# Substitutions in a minibinder against an SMI1/KNR4 family protein

A loop tyrosine stands out at the binding site of this SMI1/KNR4 family protein from Streptosporangiaceae, offering both an aromatic ring and a hydroxyl group to a 94-residue minibinder. All structures and binding effects here are inferred by computation, not observed.

Target sequence: MAHEDLVAHYQRLLDVAQFLETGLSWTAVQPLVEPMGIEDVAASVAGPGFGIEESEVEGDGVFIDESGPSIMLLDLEGGLFSHYEPSRLERLSAGARVWHLEWNVNGNGALAYAADGRLRLVMPDLRPADVYGPDPHALDHLLRRLPEPSARLSHARAMSLVEVDSGAYLDLDWLDSPQCRVVFPGEE

Starting binder sequence: MKLKDLSEEELIELIIKLIKEVFKRRGLDPSKVDEEEVEEKVRRVDKEKLTSLEGFIDNLIHLSIKLAGRQNPNVDPEGIKKAVKEIVKEKGIN

Predicted complex (target, then binder):
Amino acid sequence: MAHEDLVAHYQRLLDVAQFLETGLSWTAVQPLVEPMGIEDVAASVAGPGFGIEESEVEGDGVFIDESGPSIMLLDLEGGLFSHYEPSRLERLSAGARVWHLEWNVNGNGALAYAADGRLRLVMPDLRPADVYGPDPHALDHLLRRLPEPSARLSHARAMSLVEVDSGAYLDLDWLDSPQCRVVFPGEE
Amino acid sequence: MKLKDLSEEELIELIIKLIKEVFKRRGLDPSKVDEEEVEEKVRRVDKEKLTSLEGFIDNLIHLSIKLAGRQNPNVDPEGIKKAVKEIVKEKGIN
């Protein structure tokens, strides 16, 4: 699929699933050292005593699935991951590459990338010119192919870049099907 | 202080002042706060969202971290978040 076709895919996704346009929390975990499954990632984010149950993708849930070479999480509740408090992303990245894409109703968003146990870069407001972090060039292979390398990424383009680099993907069929929901300890 | 009572210009001035205070507490240079970008953000965000306490704090944290990252790429986001919350509480912002 050509990259612009992938951007169009995510634009159609957001046009139909508009609740994602108002708020997204999408994380991809690509294991590099030891294989990781859904249970490994769920245990890392929810702690011991977590559960997994099948549920419609709706409401306040944290949904998790194998997606290409990655494990992905879609957090509809919000707050599971944050580039403001990166410890969960860093912990997951000890043996994996981790991409986290978020935005909220205030239009505040970022793309974050973690590897080797460390948050490597954050792109606030999805603007390549505003990248910060100890490895601000970690995603240059993606950014230098953009039609406007310093311009703010659209939501759809940001999602397309996550798919290109992580292999994780979202589509409407996935969203319309029951998926695994992480059950946090103390939750019904 | 009641955020809903502030004009747009008063909100811009307040947010700039608070970001400069965050920078001072974090050892960053407050003279390098990009005031024009703060102004543009405030004019773009829905006033109802910006003047709720949660929305005000979210935008203040976001702008502070973003602008701090331009000055020092080794930003401490948790420290900035903490400083924002402390300042908002100390100044009685509602």

That tyrosine, Y84, shares the site with the target's asparagine cluster (N104, N106, N108) and its acidic E85, D125 and D130. The starting binder is the first running best.

## N59L

Problem: What happens when N59L puts leucine in the binder's helix 4?

Solution: The design is far less likely to bind, by the model. N59 hydrogen-bonds to target N108, and with leucine no reliable complex emerges. The polar amide is probably needed.

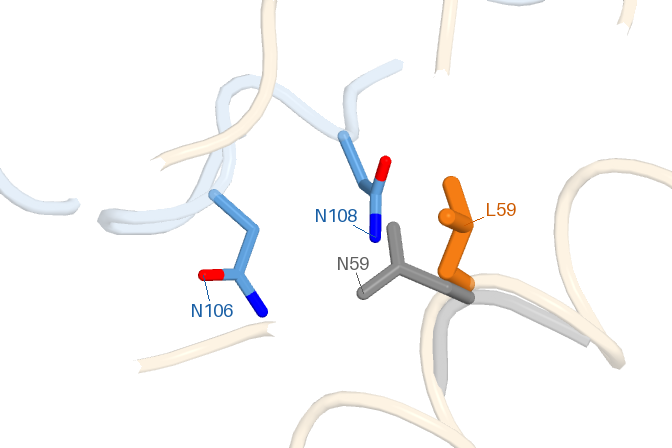
N59L beside target N106 and N108, with the old side chain gray, the new one orange and target residues blue. In every panel, a dashed line is a polar contact in that particular model; the text goes by what most predictions agree on, which may be fewer bonds.

## K66V

Problem: How does K66V, also in helix 4, affect binding?

Solution: It is expected to reduce affinity sharply. K66 lies against target P124 and forms salt bridges with D125 and D130. Valine has neither lysine's reach nor its charge, which may be why the binder's placement becomes uncertain.

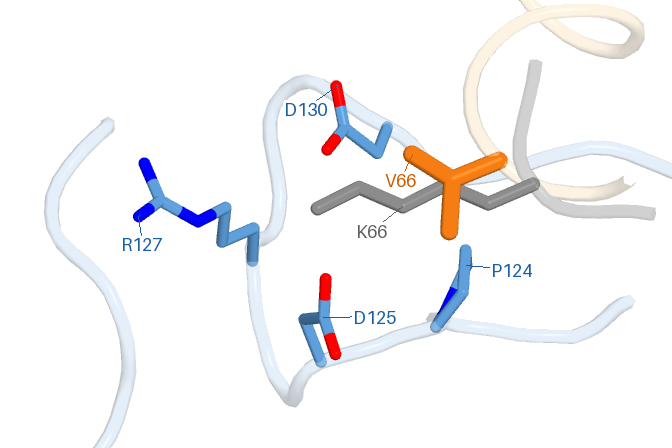
K66V with target P124, D125, R127 and D130.

## H62V

Problem: What follows from H62V, one helical turn earlier?

Solution: By the model, binding becomes much less likely. H62 hydrogen-bonds to target Y84 and D125 and rests against N108. A valine side chain cannot supply those bonds, plausibly explaining the lack of a dependable bound structure.

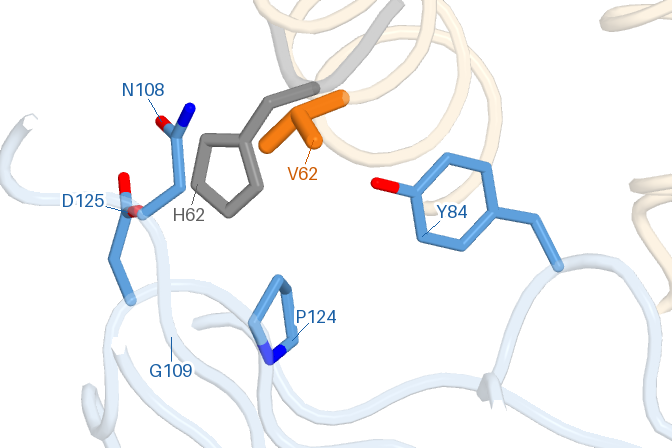
H62V with target Y84, N108, G109, P124 and D125.

## K81R

Problem: K81R exchanges one positive residue for another in helix 5. What is the effect?

Solution: The substitution is expected to reduce affinity. Lysine and arginine both touch target E85 and form a salt bridge with it, so the contacts do not explain the decline.

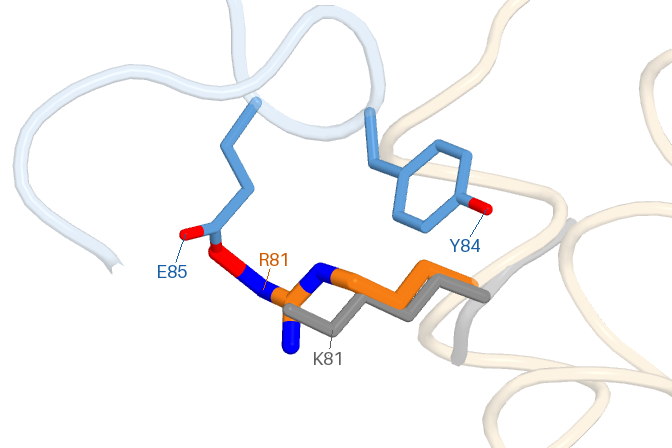
K81R beside target Y84 and E85.

## K66L

Problem: How does the design fare with K66L in helix 4?

Solution: A large reduction in affinity is expected. Leucine offers more hydrocarbon than valine but cannot reproduce lysine's salt bridges to target D125 and D130, and again no reliable complex is predicted. Nonpolar bulk alone seems insufficient.

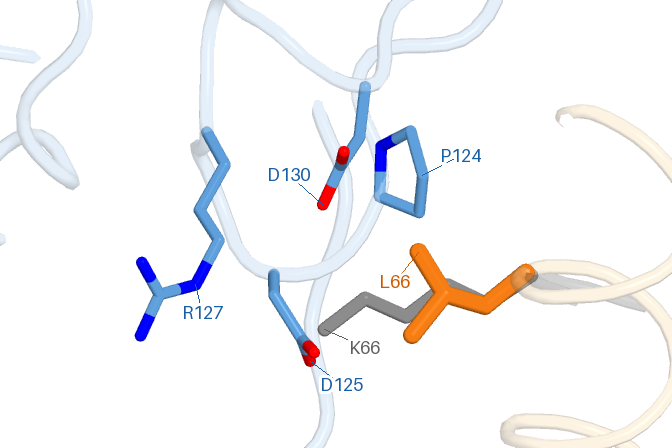
K66L with target P124, D125, R127 and D130.

## K41L

Problem: What does K41L do in helix 2?

Solution: It makes the design far less likely to bind, by the model. K41 donates hydrogen bonds to target N108 and the backbone of N106. Leucine's side chain has no donor, which may be why the binder finds no convincing position.

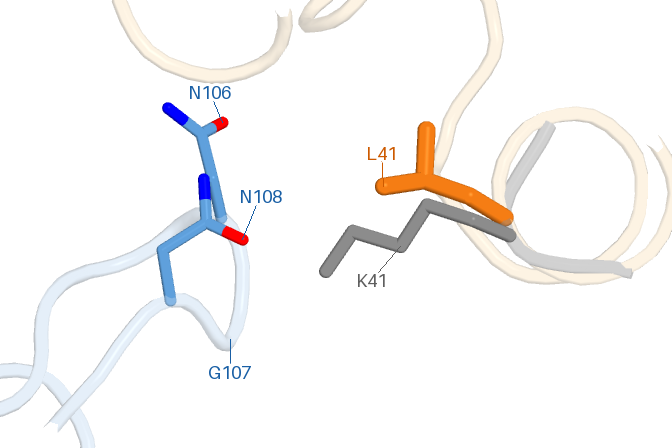
K41L laid onto the earlier design's pose, with target N106, G107 and N108.

## K81F

Problem: K81F brings an aromatic ring to helix 5. What is the effect?

Solution: It is expected to enhance affinity, and this design becomes the running best. Lysine's salt bridge to target E85 goes, but phenylalanine touches both E85 and Y84. Contact with the tyrosine apparently outweighs other costs too: binder H62 loses its hydrogen bond to Y84, while binder E78 stops nestling against E85 and P86, and its charge now lies near that of E85.

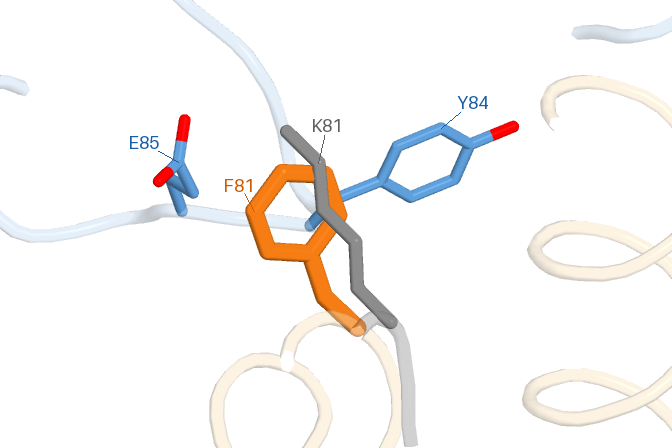
K81F beside target Y84 and E85.

## D58A

Problem: How does binding respond to D58A in helix 4?

Solution: The model makes it much less likely. D58 hydrogen-bonds across target N104, N106 and N108, whereas the alanine design cannot be placed with confidence. The carboxylate probably anchors the binder to this cluster.

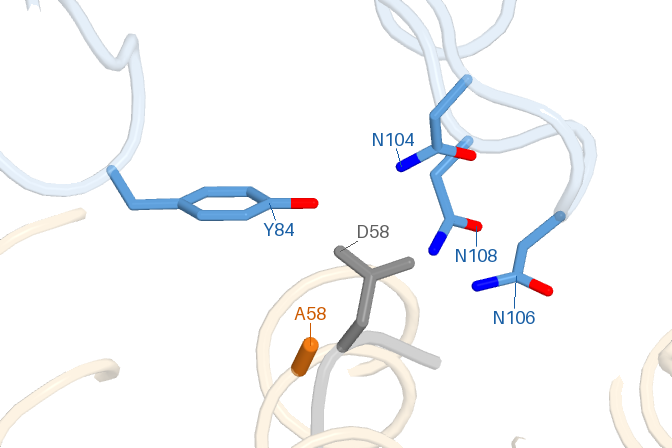
D58A with target Y84, N104, N106 and N108.

## K41R

Problem: What comes of K41R, which places arginine in helix 2?

Solution: Reduced affinity is expected. Arginine keeps the hydrogen bond to target N108 and adds a salt bridge to D125, but loses the bond to the N106 backbone. Binder R44 and K66 also sit near the like-charged target R152 and R127, respectively. With the leucine result, this suggests that the backbone bond matters.

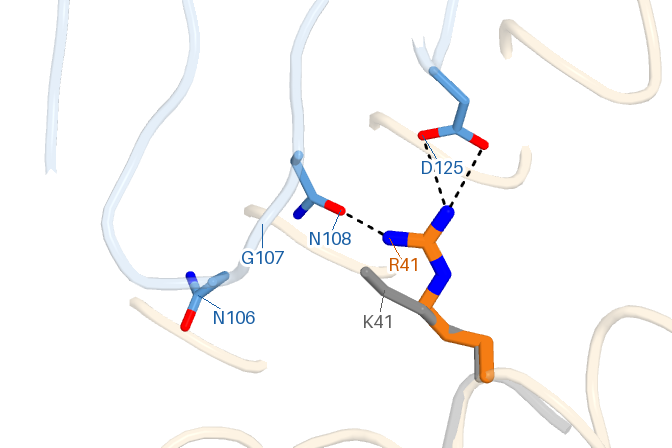
K41R with target N106, G107, N108 and D125.

## E78R

Problem: E78R reverses a charge in helix 5. How does the design fare?

Solution: It is more likely to bind, by the model, and R78 joins F81 in the running best. E78 makes a backbone-to-backbone hydrogen bond with target Y84 but holds a negative charge near E85. R78 instead lies along E85 and P86 and forms a salt bridge with E90. Matching this acidic patch probably more than repays the lost bond and binder F81's lost contact with E85.

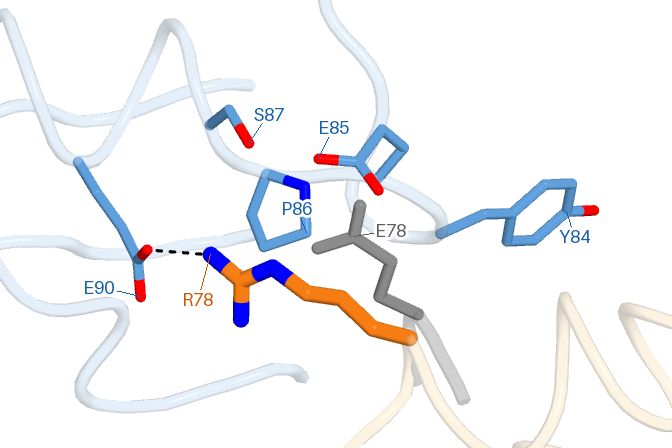
E78R with target Y84, E85, P86, S87 and E90.

## F81I

Problem: What happens when F81I puts a branched aliphatic side chain in helix 5?

Solution: The substitution is expected to reduce affinity greatly. Isoleucine touches target Y84, as phenylalanine does, but binder R78 loses P86 and its salt bridge to E90, and binder D58 loses a hydrogen bond to Y84. The flat ring may hold an arrangement that hydrophobicity alone cannot.

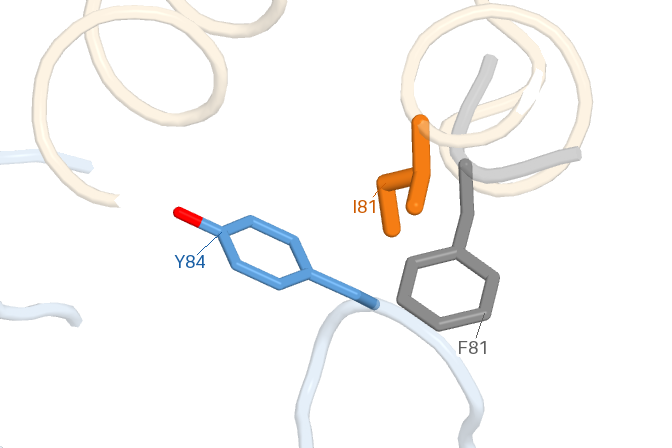
F81I beside target Y84.

## V45T

Problem: V45T adds a hydroxyl to a binder loop. What follows?

Solution: By the model, the design is about as likely to bind as the running best, which keeps V45. Valine only grazes target N106 and threonine makes no lasting contact, so little seems at stake.

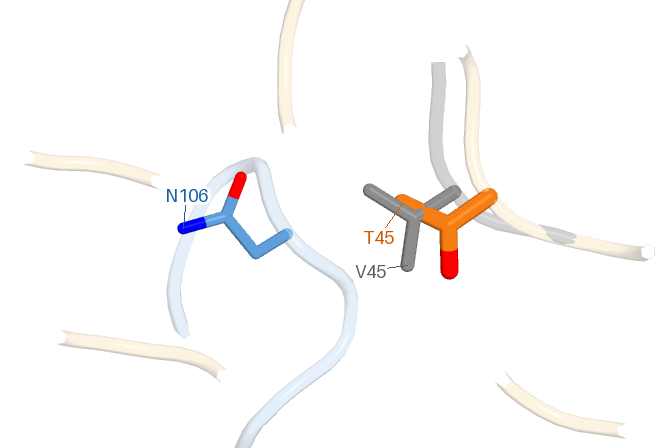
V45T near target N106.

## A83V

Problem: What does A83V do in helix 5?

Solution: It is expected to leave affinity essentially unchanged, and A83 stays. Neither residue engages the target consistently, which probably explains the indifference.

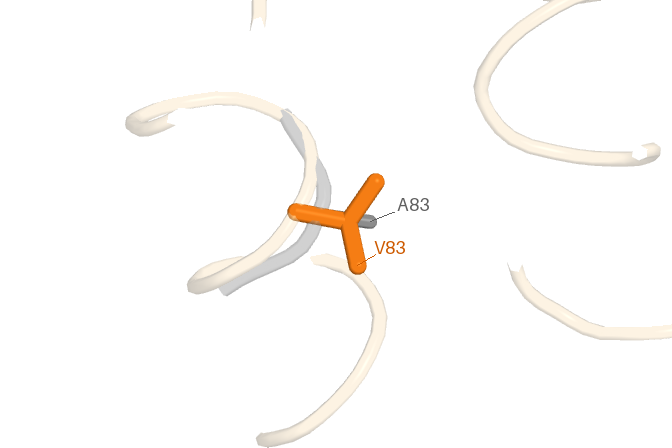
A83V, with no target residue close enough to draw.

## P73V

Problem: How does P73V, in a binder loop, affect binding?

Solution: Expected affinity stays about level, so the running best retains proline. Both residues touch target Y132 and make a main-chain hydrogen bond with the G133 backbone, which may be what counts here. Valine's added contact with target P136, and binder P77's with Y132, bring no evident gain.

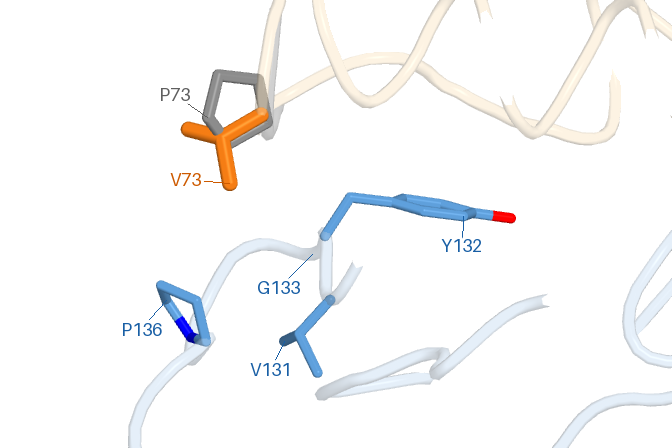
P73V with target V131, Y132, G133 and P136.

## K66R

Problem: K66R lengthens a positive side chain in helix 4. What is the effect?

Solution: Binding is far less likely, by the model. Arginine preserves lysine's contact with target P124 and salt bridge to D125, and also touches D130, but approaches positive R127. Binder H62 loses its hydrogen bond to D125, and binder D58 its bond to Y84. Repulsion and bulk may both contribute, so charge alone does not appear to be enough.

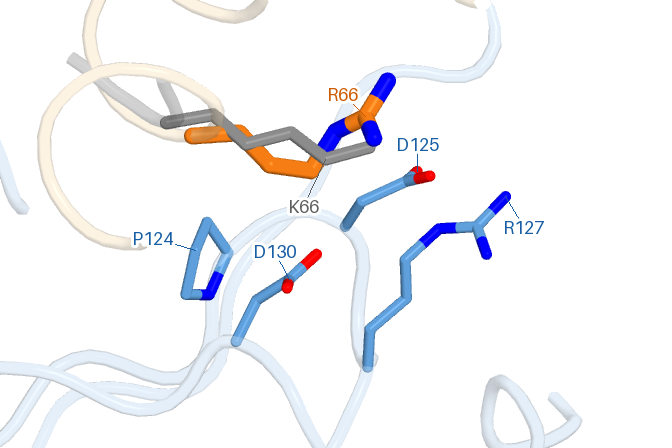
K66R with target P124, D125, R127 and D130.

## K49L

Problem: What happens when K49L puts leucine in helix 3?

Solution: Enhanced affinity is expected, and the substitution is kept. K49 hydrogen-bonds to the backbone of target V105, whereas L49 rests against that valine. Nonpolar contact probably gains more here than a hydrogen bond that competes with water.

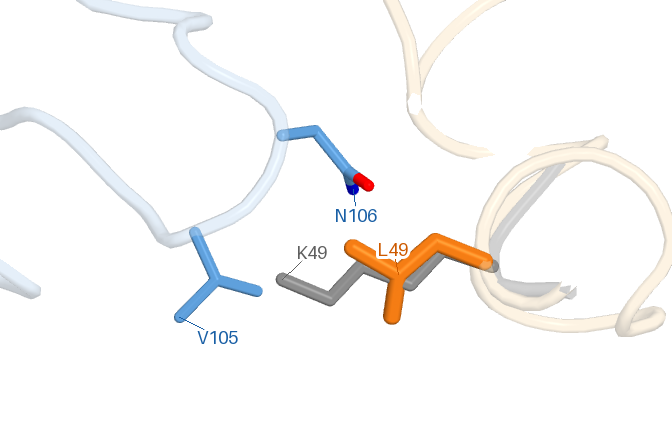
K49L beside target V105 and N106.

## What this target wants

The best design overall combines K49L, E78R and K81F. By the model, it is far more likely to bind than the starting binder, and its interface is predicted with confidence.

Final binder sequence: MKLKDLSEEELIELIIKLIKEVFKRRGLDPSKVDEEEVEEKVRRVDKELLTSLEGFIDNLIHLSIKLAGRQNPNVDPRGIFKAVKEIVKEKGIN

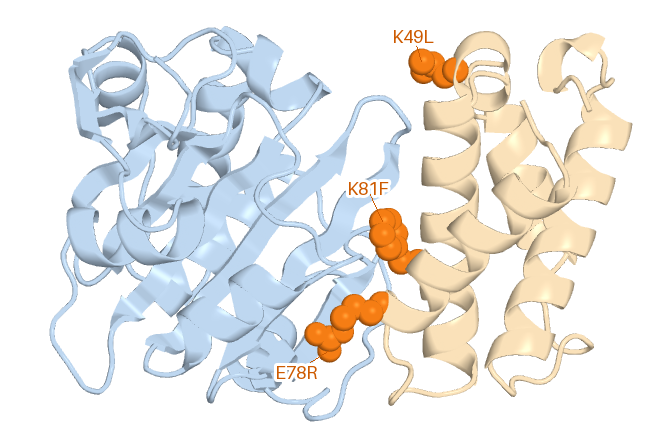
The final complex, with the target pale blue, the binder pale orange and side chains that differ from the start as orange spheres.

The predictions favor a precise polar center. Binder K41, D58 and N59 supply hydrogen bonds to the target's asparagine cluster, while binder H62 and K66 engage target D125. The aliphatic replacements tried at these positions are strongly disfavored, and even arginine is a poor substitute for either lysine.

Around that center, the predictions favor an aromatic ring at binder position 81 against target Y84, arginine at 78 reaching target E90, and leucine at 49 against target V105. They argue against isoleucine or arginine at 81 and an acidic residue at 78. Binder I61, I65, V75 and P77 cover target Y84 and Y132 with nonpolar side chains, though their importance is untested. The substitutions tried at binder positions 45, 73 and 83 make little predicted difference.